# Pairing a minibinder with the edge of a cupin barrel

An exposed β-strand offers hydrogen bonds that water already satisfies, so a binder must match its backbone geometry and bury some nonpolar surface in return. The target here, a bacterial Cupin 2 conserved barrel domain-containing protein, presented such a strand near a histidine-bearing loop and a tail of mixed acidic and hydrophobic residues.

Target sequence: MELSERCIQTLEKEGFVSVYETQDAPGAIYEEHKHEGKVTLFVTEGLFEITLLGQNKHLVTGDRVDIPKDTPYSAVVGPNGCQLVVGEMVDGDF

Starting minibinder, 93 residues: NALIPVINFKFYTSPSSLRIIREMFLKKLREKGLEEEARLLASMSDEEAKRLIEEGQRGVFDERAAEAAEERLGRGSLLGRLFRLVRAFFAKQ

Computed backbone of the complex, before any changes:
């Protein structure tokens, strides 16, 4: 079973209802923002540098990060891009 | 948030996730008194509901895709209104 398929299944089992895969551009910047619901992401290819709760981490293939709800973070995609598998807990109202 | 710098985007809406998402939307629509929208969503086949939800999610990140979906569904129609609600919900995430 491929890594991305395992990540998708893991997120579904953990109760994430919005699960998606992204291909991100080399050097792309996620400016600081936050989500209303918990977000968990896996890096399935490339490099993803995240700054979260005062810590900076270089995530590579196979790495996971859990971003608590309402928690600001920023990130930079590595020089060769990245592929992520992301799960979002959906919450809130219309 | 629509700040994700994405080249490509693929959703994985399993049958179980679809049921959870659909039930969540039905509950929220009814709580807001949007009964016509709720009846429409409840009456959709799984294929129709999955398409609507995924188009709404994609529309957060791809304005052109959102415009095309609204045009196809009918901007003034009940289905178009439902689409805009679904898209707006995911835009808040």
């Amino acid at each position: 079973m491929e890594l991305s398929e395992r990540c998708i299944q893991t997120l579904e089992k953990e109760g994430f209802v919005s699960v998606y895969e992204t291909q991100d551009a080399p050097g792309a910047i996620y400016e600081e923002h936050k989500h209303e619901g918990k977000v968990t992401l896996f890096v399935t290819e490339g490099l993803f540098e995240i700054t979260l709760l005062g810590q900076n981490k270089h995530l590579v293939t196979g790495d996971r990060v859990d971003i608590p709800k309402d928690t600001p973070y920023s990130a930079v995609v590595g020089p060769n891009g990245c592929q992520l598998v992301v799960g979002e807990m959906v919450d809130g109202d219309f | 948030n629509a700040l994700i710098p994405v080249i490509n985007f693929k959703f994985y809406t399993s049958p179980s996730s679809l049921r959870i998402i659909r039930e969540m939307f039905l509950k929220k629509l009814r709580e807001k008194g949007l009964e016509e929208e709720a009846r429409l969503l409840a009456s959709m086949s799984d294929e129709e509901a999955k398409r609507l939800i995924e188009e709404g999610q994609r529309g957060v990140f791809d304005e052109r895709a959102a415009e095309a979906a609204e045009e196809r569904l009918g901007r003034g129609s009940l289905l178009g209104r439902l689409f805009r609600l679904v898209r707006a919900f995911f835009a808040k995430q």

At the start, binder residues I7 to Y12 paired with target V19 to Q23. The binder's first helix lay against target V17 and, together with its last helix, met V90 and F94 in the target's tail. Each mutant was built on the running best, initially this design. All structures and effects on binding were computed, and none was tested by experiment.

## 1. I4M, P5Y, M24F and L85W

Binder I4 and P5 lay against target Y30, with P5 also reaching A28, while binder M24 and L85 met target V90 and F94, respectively. Following these swaps, the binder was predicted to bind far more weakly. It could not be placed reliably. The added aromatic rings may have crowded the interface, but no single swap could be blamed.

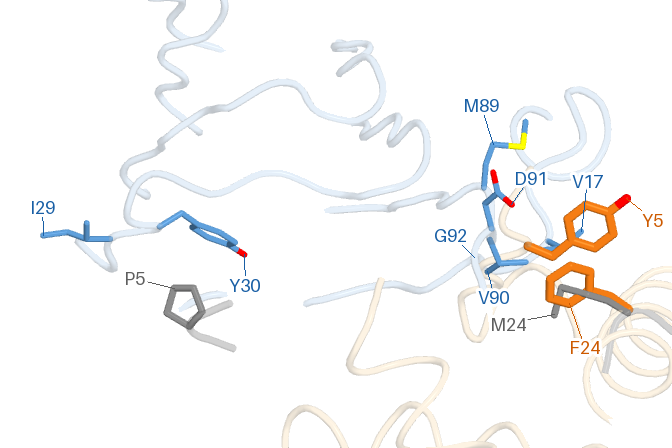
P5Y and M24F on the earlier pose, with old side chains gray, new ones orange and target residues, including Y30 and V90, blue. The close-ups each come from a single predicted structure, whose polar contacts are dashed; the discussion ignores those that don't recur across predictions.

## 2. F9S, Y12R, L29E and K32R

Binder F9 touched target Y20 and T22, and binder Y12 touched target I8, Y20 and E21. In the first helix, L29 rested on target F94, which K32 only grazed. The set was computed to be unfavorable. No dependable complex emerged, plausibly because polar groups had replaced nonpolar surface facing both strand and tail.

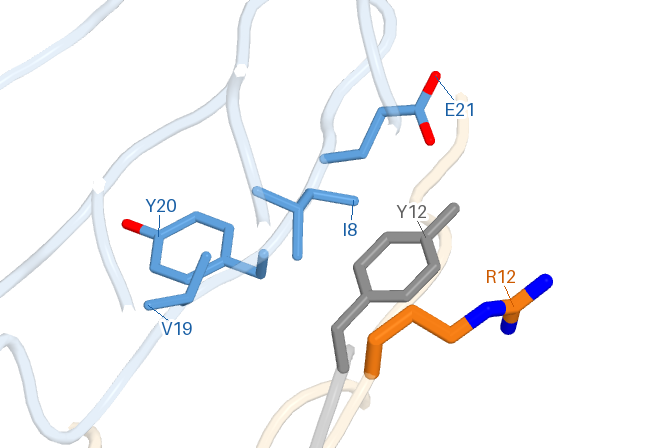
Y12R beside target I8, V19, Y20 and E21.

## 3. N8E, K27E, L85A and K92P

Binder N8 paired with target Q23, and binder K27 had no steady partner. Binder L85 touched target F94, while K92 hydrogen-bonded to the target backbone at D93 and F94. This mutant was modeled as a much worse binder. Its placement was uncertain, leaving no contacts from which to apportion the loss.

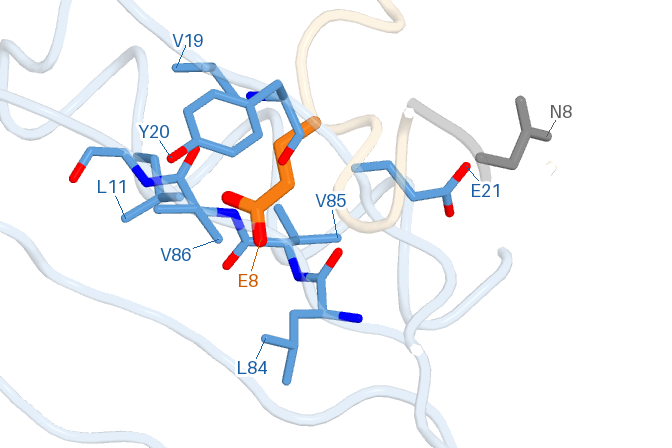
N8E laid onto the earlier pose, with target residues including V19, Y20 and E21.

## 4. Y12L and I20F

Binder Y12 lay against target I8 and Y20 and hydrogen-bonded to E21, while binder I20 covered target V17. The predicted outcome was a large loss. The mutant found no well-defined pose. Leucine lacks tyrosine's ring and hydroxyl, and phenylalanine needs more room than isoleucine, so either swap could have been responsible.

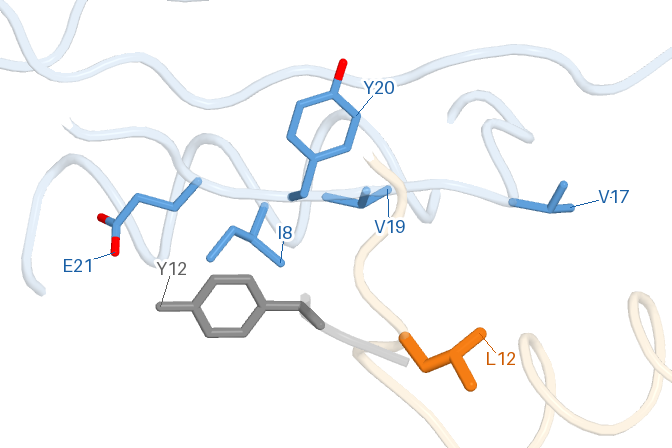
Y12L on the earlier pose, near target I8, V17, V19, Y20 and E21.

## 5. Q93K

The binder's last residue, Q93, touched target V90 and hydrogen-bonded with target H35 and the backbone of D91. Q93K was expected to leave binding about as it was, and was not kept. The lysine only brushed the target loop from H33 to E36, suggesting that the glutamine's contacts in this arrangement had been worth little.

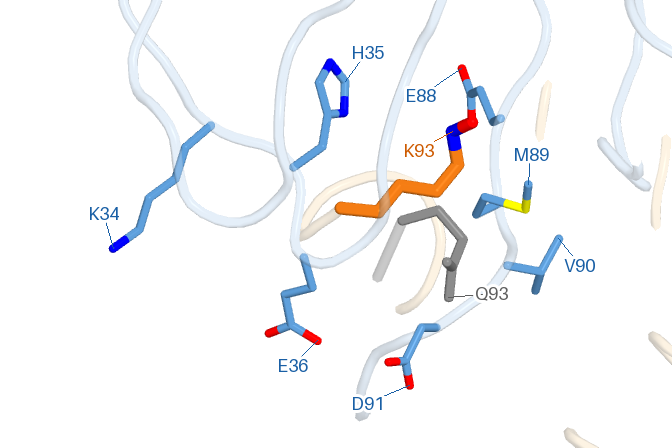
Q93K among target residues including H35, E36, V90 and D91.

## 6. K92P

Binder K92, in the C-terminal loop, hydrogen-bonded to the backbone of target D93 and F94. With proline there, predicted binding was stronger, and this mutant became the running best.

P92 settled against target H33 and H35. Its neighbor Q93 gained backbone pairing with target K34 and a hydrogen bond to E36. Binder K32 now bonded to the backbone of target F94, although binder K28 lost its bond to target G92. Proline restricts backbone rotation, and probably held the binder's end in a shape suited to the histidine loop.

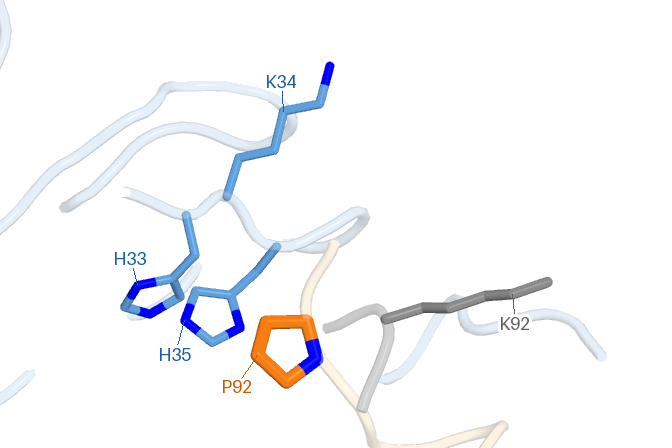
K92P beside target H33, K34 and H35, with the old binder laid onto the new pose.

## 7. S17T and K32D

In the binder's first helix, S17 touched target V17 and bonded to its backbone, while K32 contacted target F94 and formed a salt bridge with D93. The pair was predicted to be strongly unfavorable. No trustworthy pose remained. Aspartate would likely be repelled by the acidic tail, though threonine's extra methyl might also have interfered.

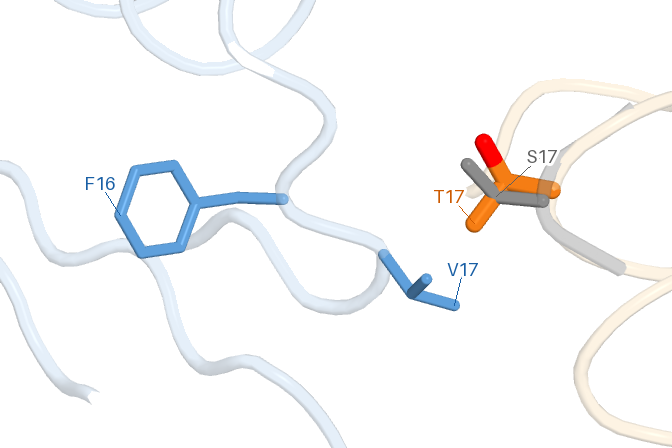
S17T on the earlier pose, beside target F16 and V17.

## 8. N8E

Binder N8 paired with target Q23 through its backbone. Glutamate was modeled as a roughly neutral change and was not carried forward. The backbone bond persisted, as it needs no particular side-chain group. With N8E tolerated and K92P helpful, suspicion for mutant 3 fell on K27E, L85A or the combination of swaps.

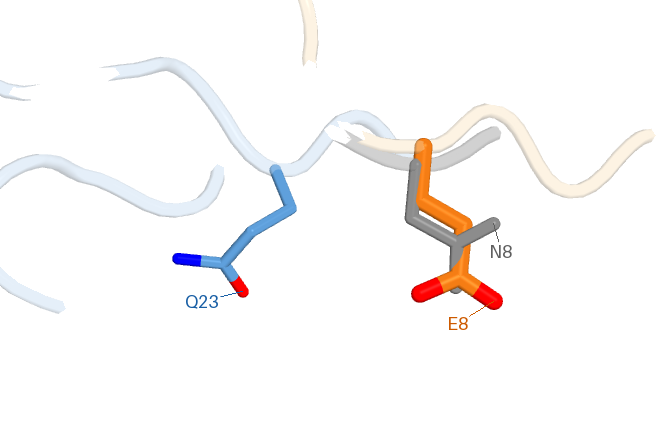
N8E opposite target Q23.

## 9. I20W and K28Y

Binder I20 and K28, both in the first helix, rested on target V17 and F94, respectively. The computed result was a steep loss of binding. The binder could not be positioned with confidence. As in mutant 4, an aromatic residue at position 20 accompanied the loss, hinting at limited room, although neither mutant changed that position alone.

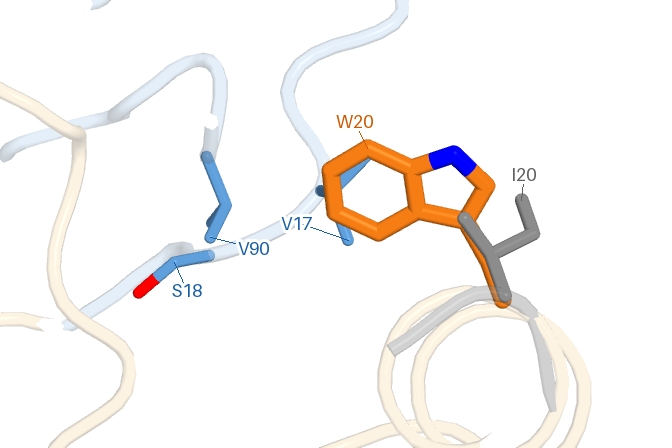
I20W on the earlier pose, near target V17, S18 and V90.

## 10. I21P and F89S

Binder I21 touched target V17, and F89 in the binder's last helix spanned target V90, G92 and F94. These swaps were expected to weaken binding greatly. The model gave no convincing complex. Proline could have disrupted the first helix, and serine could hardly have replaced the broad ring against the tail.

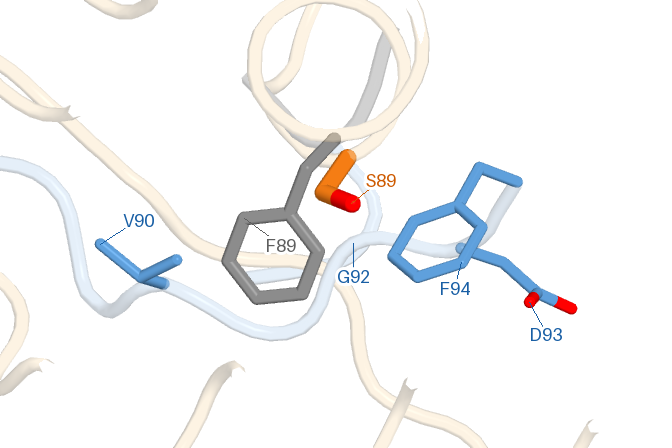
F89S on the earlier pose, with target V90, G92, D93 and F94.

## 11. I4P and K28R

Binder I4, in the N-terminal loop, touched target Y30, and binder K28 lay along target F94. Following both swaps, the binder was predicted to bind more strongly and became the running best.

P4 met target I29 and Y30, binder L3 joined it on Y30, and R28 formed a salt bridge with target E36. Some contacts lapsed, including that of binder F25 with target F94. A stiffer loop, the new charge pair or both could explain the gain.

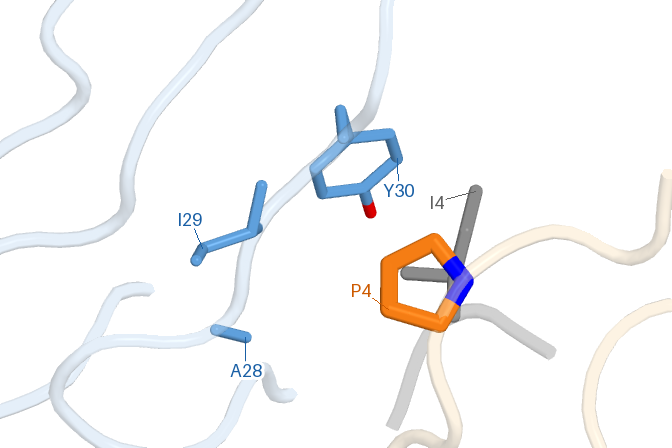
I4P against target A28, I29 and Y30.

## 12. N8I

Binder N8 lay against target Q23 and paired with its backbone. Isoleucine was computed to be highly unfavorable. Both interactions survived, so the contacts did not explain the result. Since glutamate had been tolerated, this strand position may prefer a polar side chain or one without β-branching.

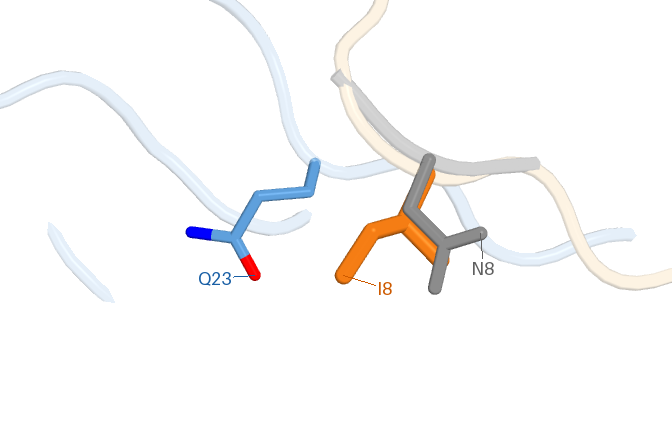
N8I opposite target Q23.

## 13. F9Y, M24P, Q57K and P92R

Binder F9 and Q57 touched target Y20, with F9 also reaching T22. Binder M24 met target V90 and F94, and binder P92 met target H33. The prediction was for a much poorer binder.

The pose shifted. K57 and R92 formed salt bridges with target E88 and E36, respectively, but binder Q93 lost its pairing with target K34. A proline within the first helix, or the removal of the one at 92, may have outweighed the new charge pairs.

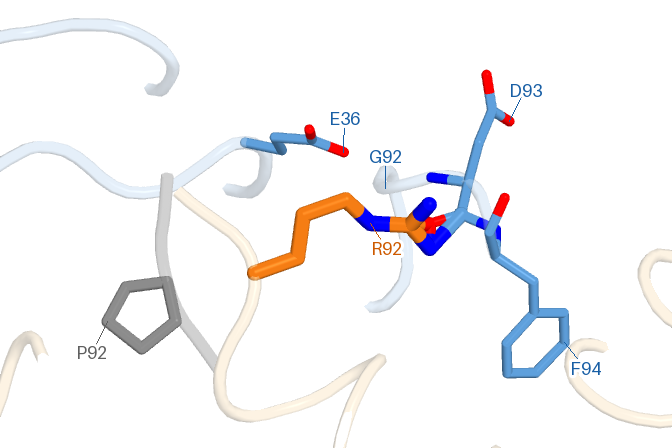
P92R near target E36, G92, D93 and F94, with the old binder laid onto the new pose.

## 14. Y12K

Just past the binder's strand, Y12 contacted target I8, V19 and Y20 and hydrogen-bonded to E21. The modeled outcome of lysine was a large loss. K12 kept the backbone bond to V19 and the contact with I8, but gave up Y20 and the bond to E21. This lone swap pointed to the tyrosine side chain as important, consistent with mutants 2 and 4.

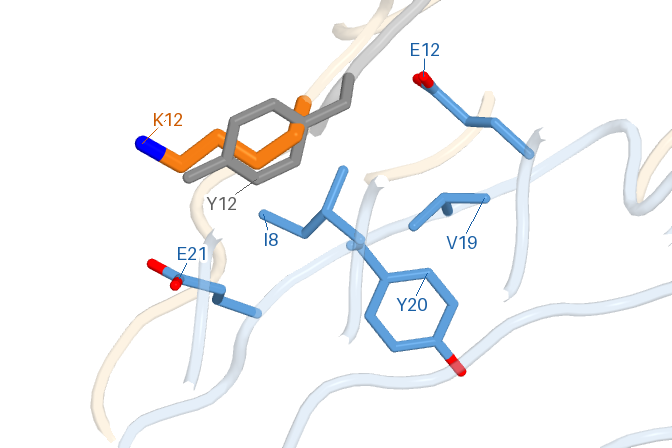
Y12K with target I8, E12, V19, Y20 and E21.

## 15. F11P

Binder F11, in the pairing strand, rested on target S18 and Y20. F11P was expected to improve binding greatly, and this mutant became the running best.

P11 made only glancing contact with target V19 and Y20, and binder F9 lost target T22. At the tail, binder F25 regained target F94, while binder R28 added a salt bridge to target D91 and a bond to the backbone of G92. The local contacts did not account for so large a gain. Proline often disrupts strands, but here its neighbors supplied the backbone bonds to the target, so it may have fixed a useful shape at little cost.

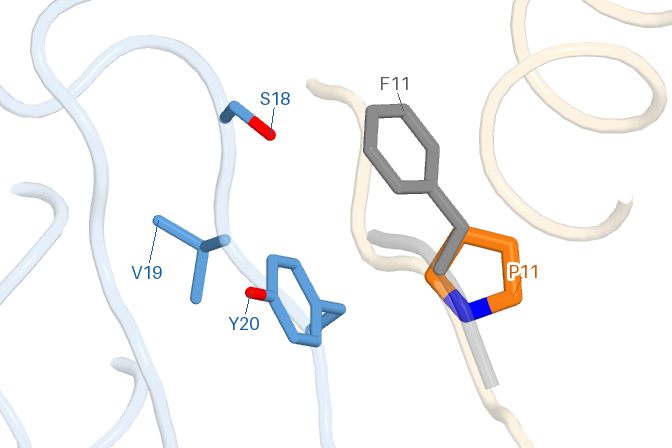
F11P beside target S18, V19 and Y20.

## 16. S16R, I21L, F25L and R28K

Along the binder's first helix, S16 had no steady partner, I21 touched target V17, and F25 touched target F94. Binder R28 engaged the target from D91 to F94. After these swaps, predicted binding was stronger, and the whole set entered the running best.

L21 reached target V90 as well as V17, and the restored K28 kept the salt bridge to target D93 and the contact with F94. R16 and L25 merely skimmed target G15 and F94, respectively. Added positive charge might have suited this acidic target, but no swap could be credited alone.

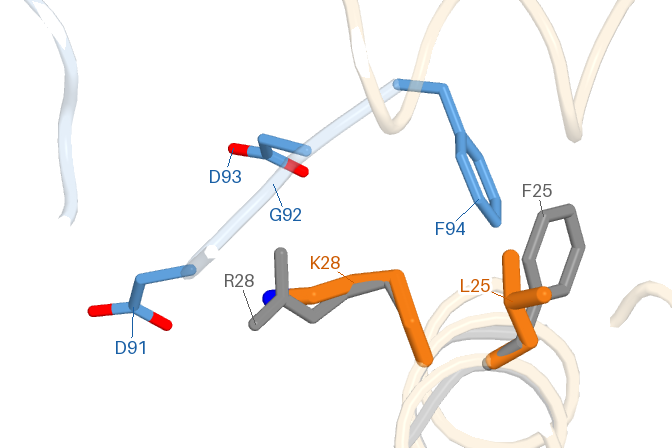
R28K and F25L beside target D91, G92, D93 and F94.

## 17. N1F

The binder's first residue, N1, had no lasting contact with the target. Phenylalanine had essentially no predicted effect and was not kept. Its ring reached target H33 while binder F61 lost target T22. The changes may have cancelled, or a contact from a mobile terminus may have added little.

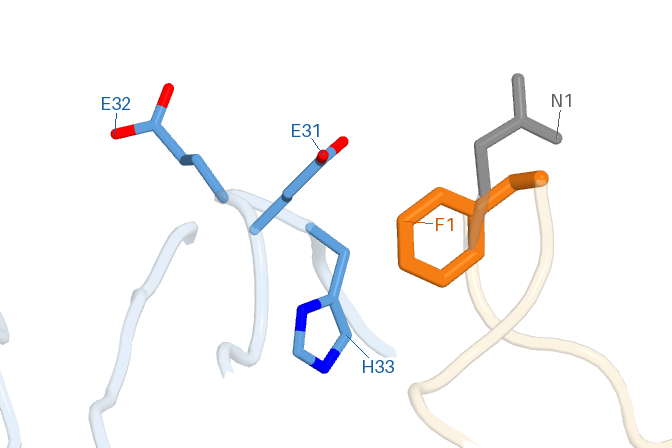
N1F near target E31, E32 and H33.

## 18. L21I

Binder L21 bridged target V17 and V90. Returning to isoleucine was modeled as a neutral change, so leucine stayed. I21 touched only V17, and binder Y12 regained side-chain contact with target V19. Leucine's reach to V90 was therefore unlikely to explain the gain in mutant 16 by itself.

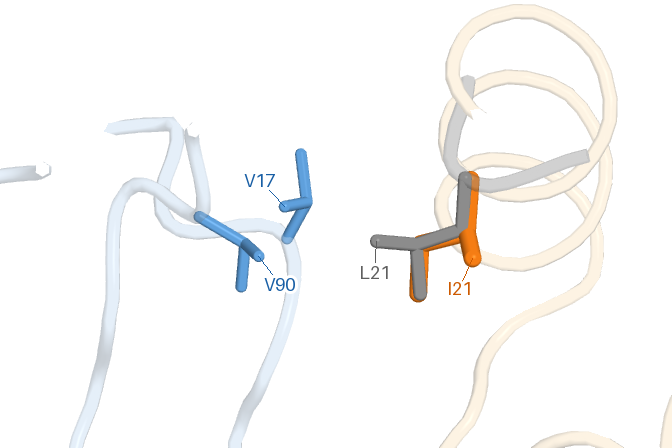
L21I between target V17 and V90.

## The resulting design and the target's preferences

The overall best was mutant 16, predicted to bind far better than the start. It carried I4P, F11P, S16R, I21L, F25L and K92P, with position 28 back at lysine.

Final sequence: NALPPVINFKPYTSPRSLRILREMLLKKLREKGLEEEARLLASMSDEEAKRLIEEGQRGVFDERAAEAAEERLGRGSLLGRLFRLVRAFFAPQ

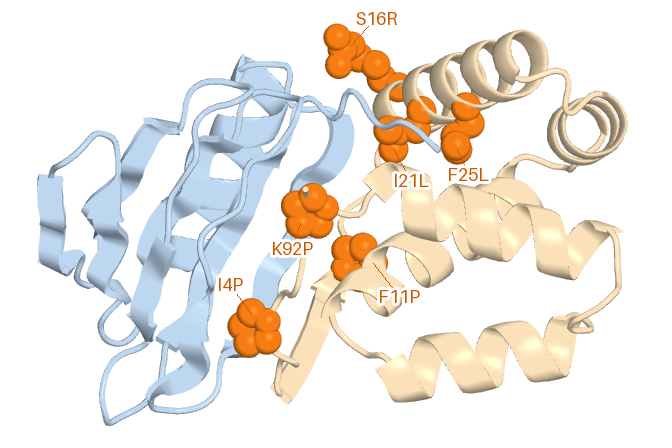
The final complex, with the target pale blue, the binder pale orange and side chains that differ from the start as orange spheres.

The predictions favored a binder strand paired with target V19 to Q23, with tyrosine at binder position 12 to meet target I8, Y20 and E21, and a polar residue at position 8. Proline was favored on its own at 11 and at 92, the latter facing target H33 and H35. Proline at 4, against target Y30, was supported only as part of a pair.

The preferred models also covered target V17 with aliphatic side chains at binder positions 20 and 21, where 21 accepted leucine or isoleucine. They surrounded target F94 with hydrophobic binder residues L29, L34, L85 and F89, and met target D93 with positive charges at 28 and 32.

The clearest swaps to avoid were Y12K and N8I. With less certainty, because the swaps came in groups, the predictions also disfavored proline within the first helix, aromatic bulk at 20, acids at 29 or 32, and small side chains at 85 or 89.